User: A lone phenylalanine sits in a loop amid the helices of this site on a DUF2533 family protein. The binder is an antibody Fv.

Target: MTSVHEEISAHSQKQHAHIQSFLALEQKREQAIESAVKKYEHNEPFSTDEINAITSKMNELARGGIVPLRKHVTIEMVEEYTQRKQK

Starting design: VH: QVQLVQSGAEVKKPGASVKVSCKASGYSLTYTPIHWVRQAPGQGLEWMGYIILYDGETNYHQNFKDRVTMTRDTSISTAYMELSRLRSDDTAVYYCARDSSSDAAYRTFDPWGQGTTVTVSS VL: DIVMSQSPSSLSASVGDRVTITCKSSQSLKKKNSKINRLAWYQQKPGKSPKLLIYWAKFRASGVPDRFSGSGSGTDFTLTISSLQPEDFATYYCQQSLDDPTFGQGTKLEIK

In silico complex, binder last:
Amino acid sequence: MTSVHEEISAHSQKQHAHIQSFLALEQKREQAIESAVKKYEHNEPFSTDEINAITSKMNELARGGIVPLRKHVTIEMVEEYTQRKQK
Amino acid sequence: QVQLVQSGAEVKKPGASVKVSCKASGYSLTYTPIHWVRQAPGQGLEWMGYIILYDGETNYHQNFKDRVTMTRDTSISTAYMELSRLRSDDTAVYYCARDSSSDAAYRTFDPWGQGTTVTVSS
Amino acid sequence: DIVMSQSPSSLSASVGDRVTITCKSSQSLKKKNSKINRLAWYQQKPGKSPKLLIYWAKFRASGVPDRFSGSGSGTDFTLTISSLQPEDFATYYCQQSLDDPTFGQGTKLEIK
């Protein structure tokens, strides 16, 4: 029989793993956004598909309630972000 | 590589319904919509609506809103379009097509299914 | 719905010719504060489904030969085939993707 102490420790470790997975996905999502912004700056075609595949994975983790949801990134958001960055 | 394979040709009488299937392979079921577009003989292309396979969200063109129903079966990656109260001017080739983006903001279509001919005659 | 008008309705040309097809929309295909024109071009061969050629007015879809190019902005758009090949016999459609999609009536390209 697993002790109450061991069950609490296992639960805490599971929450930590979820947070680390979320932070890793957030870094990948930011890198994908930066890639789309660079393509837009160079008048190259870009897509939000990679960004939003990552967004979906992050939102699956958020079903556990300990990490925040992330918004879908639209083409307009990439344009707006690029314009602000260049100011 | 995404492929869309549609069900076979249908011959219907006025007043009946038709249900066309579109099976997606090599396709992520997240938020990428499947659209339905029809082409009557000698006419251009007419958008009917879309369904998002992940959650079943639909958006129908006003002209079809009261006669079209789009559904899906995620277990076999298949979208369905049902058109009821058929008229002779519903005779057309019906295509399914993948949205080029998961947010439907692109609303461009790649790839397309092979098409399903629906003939409505008395 | 946004109305899309293509010109010409049909066209005959020889292999090697430069071919231009135009498309006009009833309103601008750019959203406020966007430089993206939401206009696509499709090729459809007899008995086949449409094939995406150009999206956002100017970008070629994957696998599309570089002899196909798109240009234009706002309400006026052009598809150009720089050196016509025998396999380019088809009907061409423009399509706006700003709102509920609508298509031009098509331009049938026949090769002499």
């Amino acid at each position: 029989m697993t002790s109450v102490h061991e069950e609490i420790s296992a639960h805490s470790q599971k929450q930590h793993a979820h947070i680390q997975s979320f932070l890793a996905l957030e870094q990948k999502r930011e890198q994908a956004i930066e890639s789309a912004v660079k393509k837009y700056e160079h008048n190259e075609p870009f897509s939000t598909d990679e960004i939003n595949a990552i967004t979906s994975k992050m939102n699956e983790l958020a079903r556990g309630g300990i990490v925040p949801l992330r918004k879908h990134v639209t083409i307009e958001m990439v344009e707006e972000y690029t314009q602000r960055k260049q100011k | 590589q995404v492929q869309l394979v549609q069900s076979g040709a249908e011959v219907k009488k006025p007043g009946a319904s038709v249900k066309v299937s579109c099976k997606a392979s090599g396709y992520s079921l997240t938020y990428t919509p499947i659209h339905w577009v029809r082409q009557a003989p000698g006419q251009g292309l007419e958008w009917m609506g879309y369904i998002i396979l992940y959650d079943g969200e639909t958006n129908y063109h006003q002209n079809f809103k009261d006669r079209v129903t789009m559904t899906r079966d995620t277990s076999i990656s298949t979208a369905y379009m049902e058109l009821s109260r058929l008229r002779s001017d519903d005779t057309a080739v019906y295509y399914c097509a993948r949205d080029s983006s998961s947010d439907a903001a692109y609303r461009t279509f790649d790839p397309w299914g092979q098409g399903t001919t629906v003939t409505v005659s008395s | 719905d946004i109305v899309m008008s293509q010109s010409p309705s049909s066209l005959s040309a020889s292999v090697g010719d430069r071919v231009t097809i135009t498309c006009k929309s009833s309103q601008s295909l750019k959203k406020k504060n966007s430089k993206i024109n939401r206009l696509a071009w499709y090729q459809q061969k007899p008995g086949k489904s449409p094939k995406l050629l150009i999206y956002w007015a100017k970008f070629r879809a994957s696998g599309v030969p570089d002899r196909f190019s798109g240009s234009g902005s706002g309400t006026d758009f052009t598809l150009t085939i720089s050196s016509l090949q025998p396999e380019d016999f088809a009907t061409y459609y423009c399509q706006q993707s700003l709102d509920d999609p609508t298509f031009g009536q098509g331009t049938k390209l026949e090769i002499k």

How should I read the comparisons?

Model: Every structure and binding effect here is computed, with none measured experimentally. Binder residues carry HC or LC for heavy or light chain, numbered sequentially along each; unprefixed residues are the target's. Each mutant is built from and compared with the working design, the best so far.

User: LC Asn33 hydrogen-bonds through its backbone to Gln83, and LC Arg38 forms a salt bridge with Glu76. What about tyrosine in place of LC Asn33 and asparagine in place of LC Arg38?

Model: Predicted affinity is lower. No reliable pose emerges, but losing the charge pair may contribute.

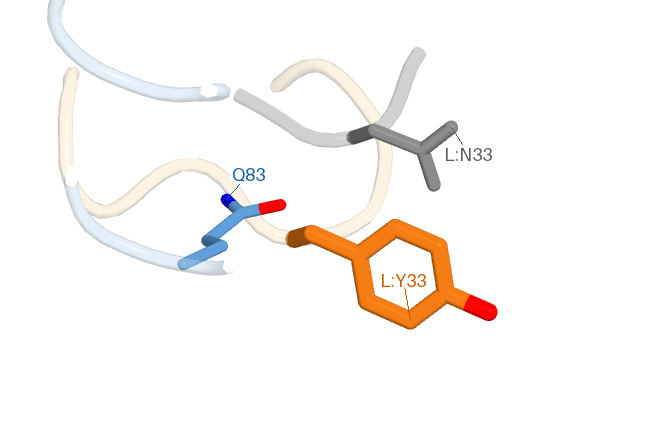
Tyrosine in place of LC Asn33 near Gln83, with the old side chain gray, the new orange and target residues blue. Each close-up shows one of several predicted models, with close polar atoms joined by dashes; a bond that most other predictions lack is treated as absent in the text.

User: What about methionine in place of HC Tyr31, which rests against His72, and glutamine in place of LC Phe59, which covers Glu44 and Pro45?

Model: Predicted binding is far weaker, and the new contacts are uncertain. Flexible side chains may replace these flat rings poorly.

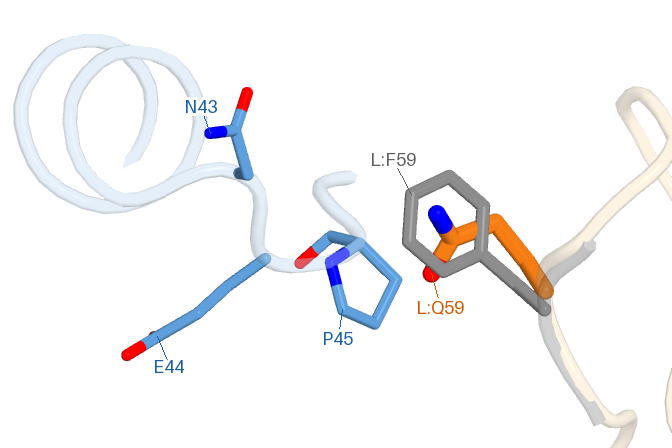
Glutamine in place of LC Phe59, overlaid on the earlier pose beside Asn43, Glu44 and Pro45.

User: HC Tyr106 touches Ile75 and hydrogen-bonds to the backbone of Phe46 and Thr48; LC Lys31 pairs with Glu76. Suppose glutamate goes in place of HC Tyr106 and isoleucine in place of LC Lys31?

Model: Predicted affinity is much lower, with no dependable structure. Both changes make the binder more negative, which plausibly suits this acidic surface badly.

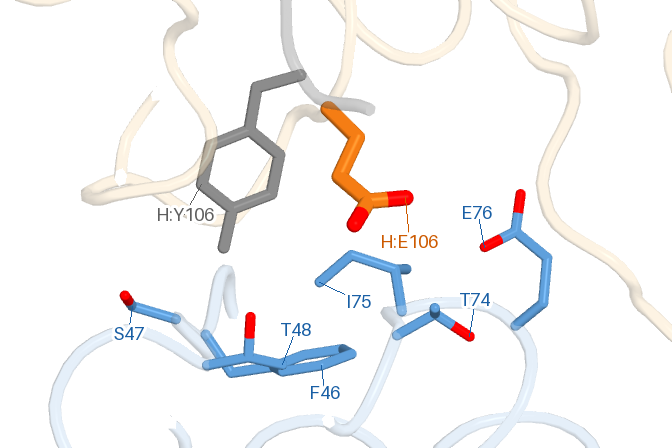
Glutamate in place of HC Tyr106, near Phe46, Thr48 and Ile75.

User: And tyrosine in place of LC Arg38, Glu76's partner, with methionine in place of LC Tyr55, a framework residue against Pro45?

Model: This mutant has weaker predicted binding. Its pose is unresolved; the loss of either the salt bridge or the ring against proline could matter.

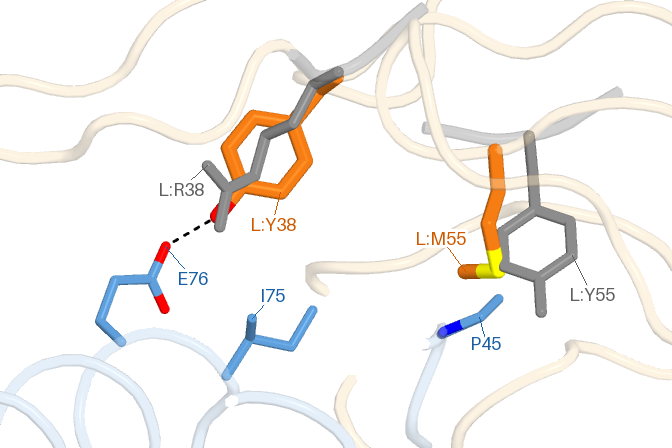
Tyrosine in place of LC Arg38 and methionine in place of LC Tyr55, with Pro45, Ile75 and Glu76.

User: HC Asp103 grazes Thr48 and Val73 through Ile75. What about asparagine in place of HC Asp103, plus tryptophan in place of the hydrogen-bonding HC Tyr106?

Model: Predicted affinity is lower. Contacts cannot be assigned, though tryptophan may be too bulky here, or the aspartate's charge may be useful.

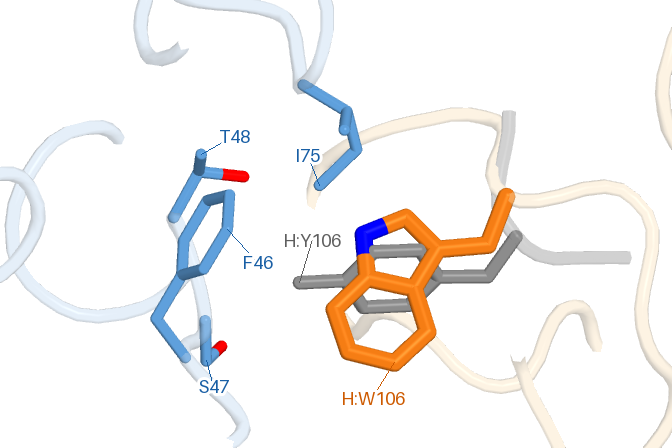
Tryptophan in place of HC Tyr106, near Phe46, Thr48 and Ile75.

User: HC Thr32 has no stable contact, and HC Ser101 only brushes Asp49. What about tyrosine in place of HC Thr32, isoleucine in place of HC Ser101 and histidine in place of HC Tyr106?

Model: Predicted binding is stronger, and this becomes the working design. HC Tyr32 lies against Asp49 and hydrogen-bonds to it, while HC Ile101 meets Ser47, Asp49 and Ile75. HC His106 still touches Ile75 but lacks tyrosine's hydrogen bonds. HC Ser102 gains bonds to Asp49 and Asn52, and HC Asp103 to Ile75's backbone, as some LC contacts with Glu76 and Glu79 disappear. The added packing and bonding probably outweigh the losses, though no single change can be credited.

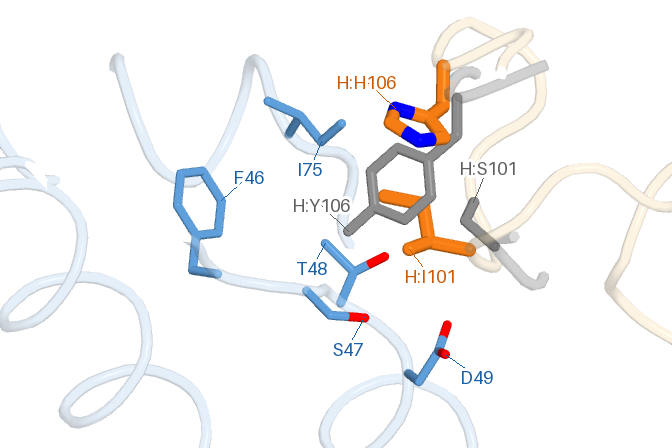
Isoleucine in place of HC Ser101 and histidine in place of HC Tyr106, near Ser47, Asp49 and Ile75.

User: What of glutamine in place of HC Ile52 and proline in place of LC Asp100, both positions without lasting target contact?

Model: Predicted affinity is about the same, so neither is kept. HC Ser102 gains packing against Asn52, but neither new residue engages the target, which may explain the tie.

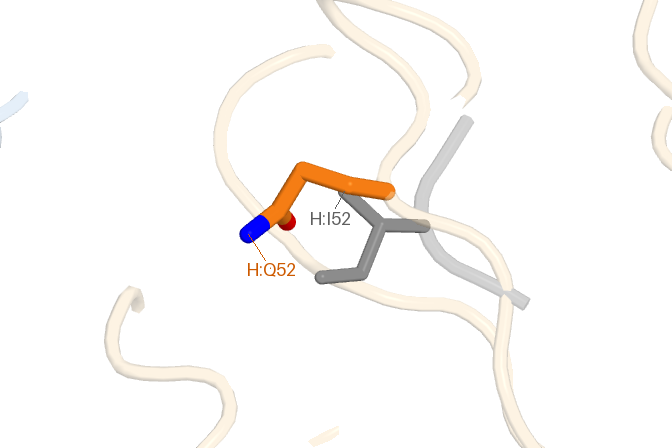
Glutamine in place of HC Ile52, with no target residue close enough to draw.

User: HC His106 touches Ile75, while LC Lys35 lies along Tyr40 and hydrogen-bonds to it and Asn43. What does valine in place of each do?

Model: It makes predicted binding far weaker and leaves the pose uncertain. Valine presumably lacks the reach, and its side chain cannot hydrogen-bond.

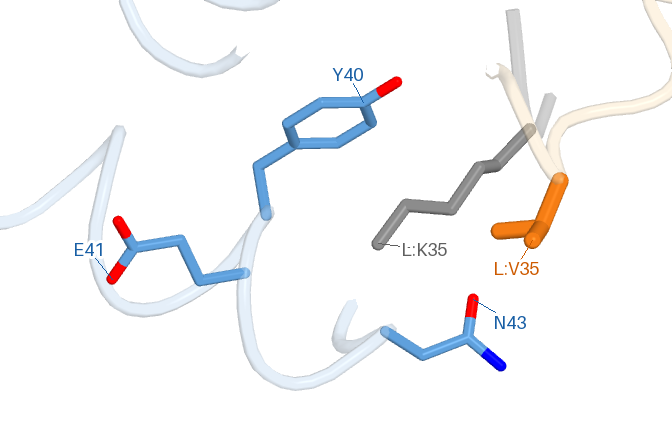
Valine in place of LC Lys35, near Tyr40, Glu41 and Asn43.

User: And leucine in place of both HC Tyr31, now against Ser56 and His72, and LC Phe59, still over Glu44 and Pro45?

Model: Predicted affinity is far lower. No trustworthy pose shows why, but hydrophobicity alone seems insufficient at one or both positions.

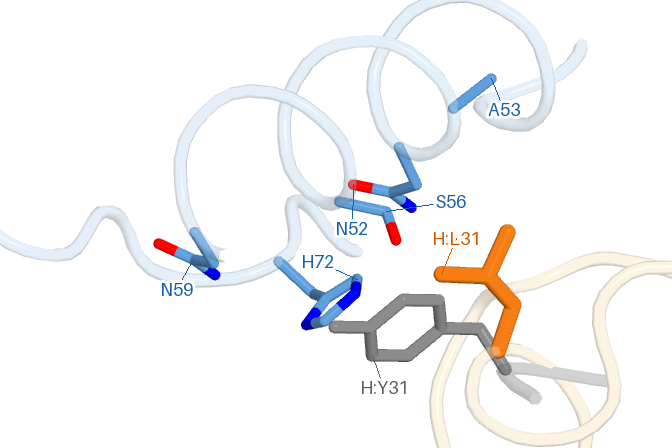
Leucine in place of HC Tyr31, near Ser56 and His72.

User: LC Lys31 now skims Glu76, LC Tyr55 meets Pro45, and LC Trp56 covers Phe46 and Ile75. What about leucine, glutamine and proline in their places, respectively?

Model: Much weaker binding is predicted, without a settled pose. Two aromatic surfaces vanish and proline may distort the loop, so the cause is ambiguous.

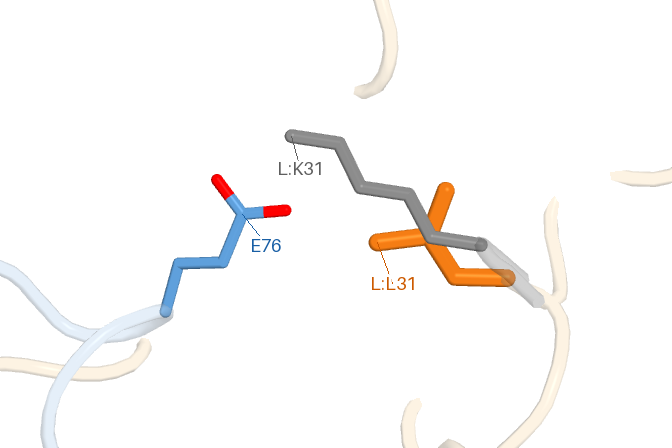
Leucine in place of LC Lys31, overlaid on the earlier pose beside Glu76.

User: HC Ser102 hydrogen-bonds to Thr48, Asp49 and Asn52; HC Thr108 has no regular partner. How about tryptophan in place of HC Ser102 and valine in place of HC Thr108?

Model: Predicted affinity is higher, and both carry forward. HC Trp102 keeps the bonds made by its backbone and spreads across Asp49, Asn52, Ala53 and His72. LC Lys35 gains a bond to Glu41's backbone, while HC Ile101 leaves Asp49. HC Val108 stays unengaged, so the broad ring is the likelier contributor, though it is not tested alone.

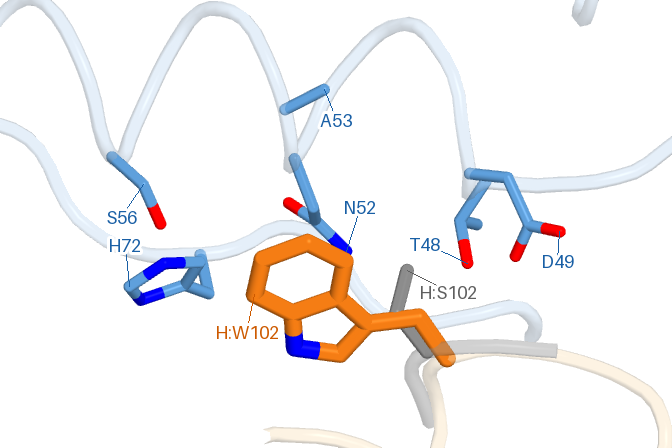
Tryptophan in place of HC Ser102, near Asp49, Asn52, Ala53 and His72.

User: What about aspartate in place of that HC Trp102, with glycine in place of LC Asn33, whose backbone bonds to Gln83?

Model: Predicted binding is far weaker. The geometry is unclear, but aspartate removes the ring and might repel Asp49.

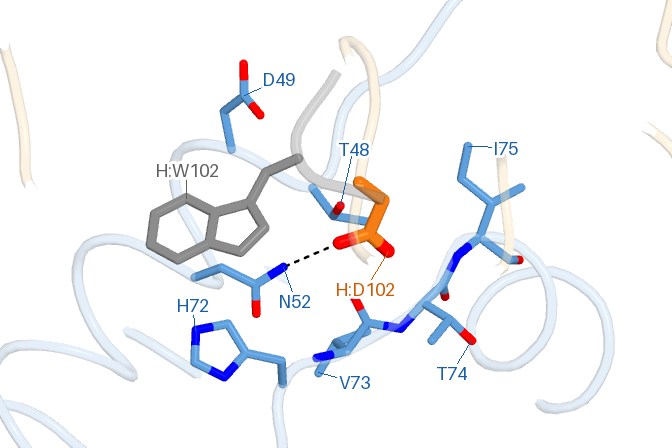
Aspartate in place of HC Trp102, near Asp49, Asn52 and His72.

User: Neither HC Asp99 nor LC Asp100 holds a steady contact. What follows from asparagine in place of the first and proline in place of the second?

Model: Stronger binding is predicted, and both join the working design. Neither engages the target, and LC Lys31 loses its salt bridge to Glu76, so contacts do not explain the gain. Less negative charge may help, although the same proline brings no gain in its earlier pairing.

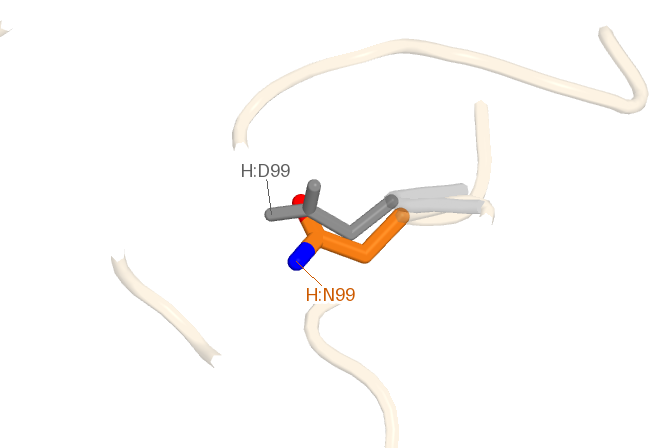
Asparagine in place of HC Asp99, with no target residue close enough to draw.

User: And valine in place of HC Leu29, which lacks a stable contact, with glycine again in place of LC Asn33, Gln83's partner?

Model: Predicted affinity is essentially unchanged, and the working design stands. HC Val29 finds no partner, and LC Gly33 preserves the backbone bond, which needs no side chain. That points to HC Asp102 as the earlier liability.

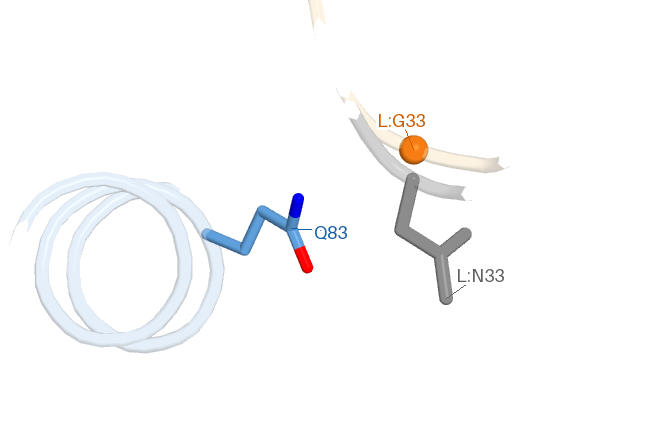
Glycine in place of LC Asn33, beside Gln83.

User: What about leucine in place of both HC Phe109 and LC Arg60, neither consistently touching the target?

Model: Predicted binding hardly moves, and neither is adopted. Both leucines also lack steady contacts, which probably explains the tolerance.

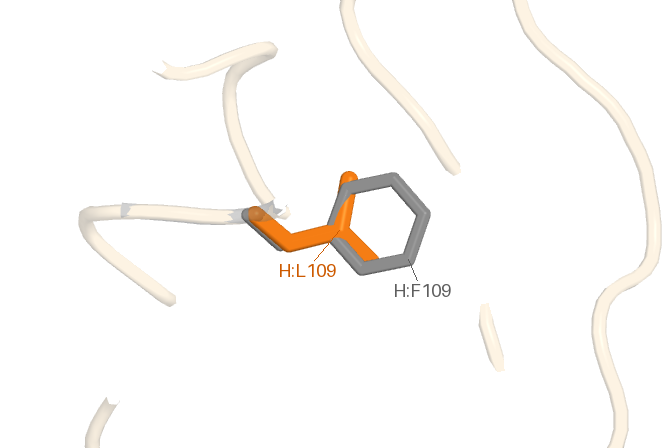
Leucine in place of HC Phe109, with no target residue close enough to draw.

User: HC Ile101 contacts Ser47 and Ile75; LC Trp56 contacts Phe46 and Ile75. Suppose histidine goes in place of HC Ile101 and methionine in place of LC Trp56?

Model: Predicted affinity is much lower. The pose is unreliable, but either change could disrupt the nonpolar cover around Ile75.

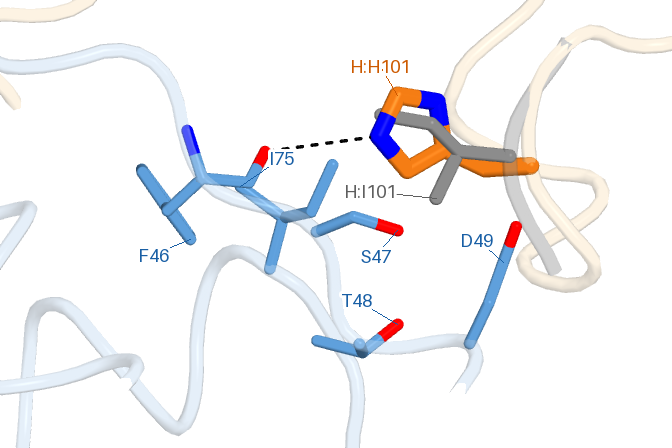
Histidine in place of HC Ile101, near Phe46, Ser47 and Ile75.

User: HC Tyr31 now merely grazes Ser56. What about serine in its place, with asparagine in place of HC Asp55 and glycine in place of LC Ala57, both unengaged?

Model: Predicted binding is similar, so none is kept. None makes a lasting contact. The HC Tyr31 ring appears dispensable now, which hints that LC Phe59 matters in the earlier paired losses, though HC Tyr31 has more contact in those backgrounds.

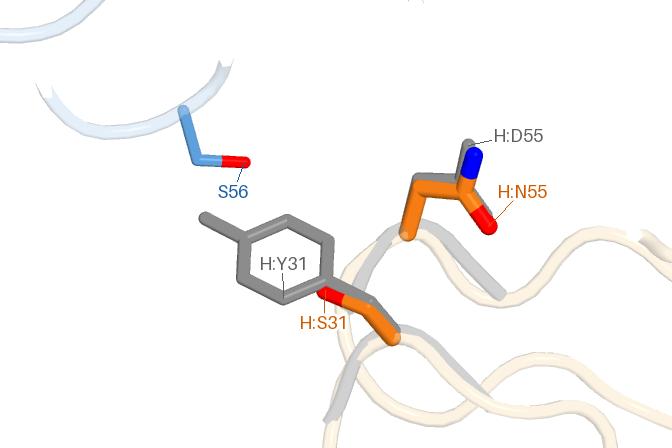
Serine in place of HC Tyr31 and asparagine in place of HC Asp55, with Ser56.

User: And leucine in place of LC Ile36, which nestles against Tyr40 and Phe46, with glycine in place of LC Arg38, now just brushing Ile75 and Glu79?

Model: Predicted binding is far weaker, with no clear pose. Different branching may spoil the fit, or glycine may loosen the loop.

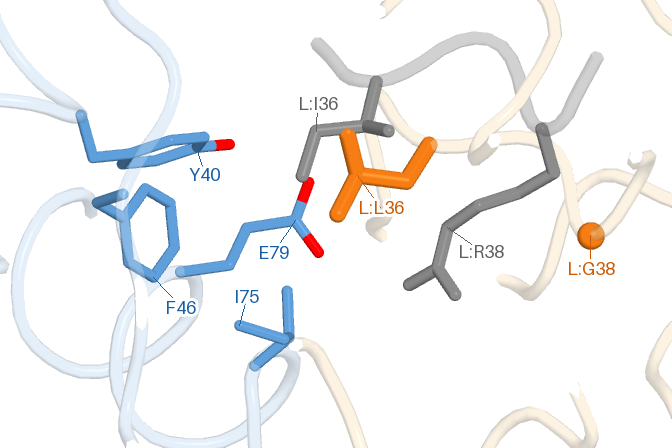
Leucine in place of LC Ile36 and glycine in place of LC Arg38, near Tyr40, Phe46, Ile75 and Glu79.

User: Which design is best overall, and what does this target want?

Model: The best carries HC Tyr32, HC Asn99, HC Ile101, HC Trp102, HC His106, HC Val108 and LC Pro100. Its predicted affinity is far higher than the starting design's, and its modelled interface is moderately confident.

Final design: VH: QVQLVQSGAEVKKPGASVKVSCKASGYSLTYYPIHWVRQAPGQGLEWMGYIILYDGETNYHQNFKDRVTMTRDTSISTAYMELSRLRSDDTAVYYCARNSIWDAAHRVFDPWGQGTTVTVSS VL: DIVMSQSPSSLSASVGDRVTITCKSSQSLKKKNSKINRLAWYQQKPGKSPKLLIYWAKFRASGVPDRFSGSGSGTDFTLTISSLQPEDFATYYCQQSLDPPTFGQGTKLEIK

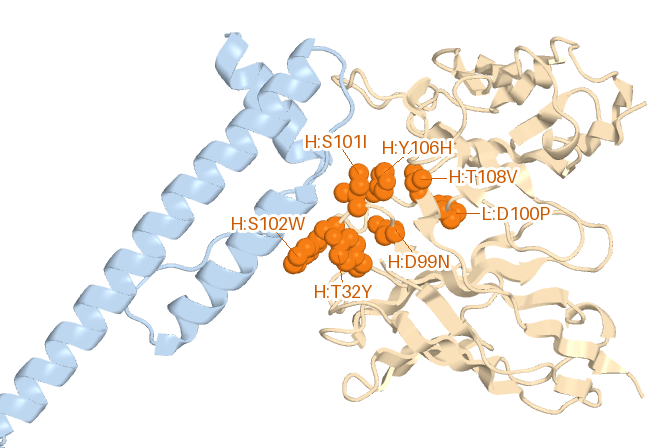
The final complex, with the target pale blue, the binder pale orange and changed side chains as orange spheres.

The predictions favor a broad ring at HC 102 against Asn52, Ala53 and His72, a hydrogen-bonding tyrosine at HC 32 for Asp49, and HC Ile101, HC Asp103 and HC His106 around Ile75. They favor keeping aromatics at LC 55, LC 56 and LC 59 along the loop from Glu44 to Phe46, nonpolar LC Ile36 against Tyr40 and Phe46, and long, polar LC Lys35 reaching Tyr40 and Asn43. LC Ser34 and the backbone of LC Asn33 add hydrogen bonds to Glu79 and Gln83.

They disfavor acidic residues at HC 102 or HC 106, stripping those LC rings, and replacing LC Lys35 or LC Arg38. Because every mutant combines changes, these preferences for individual positions remain inferences.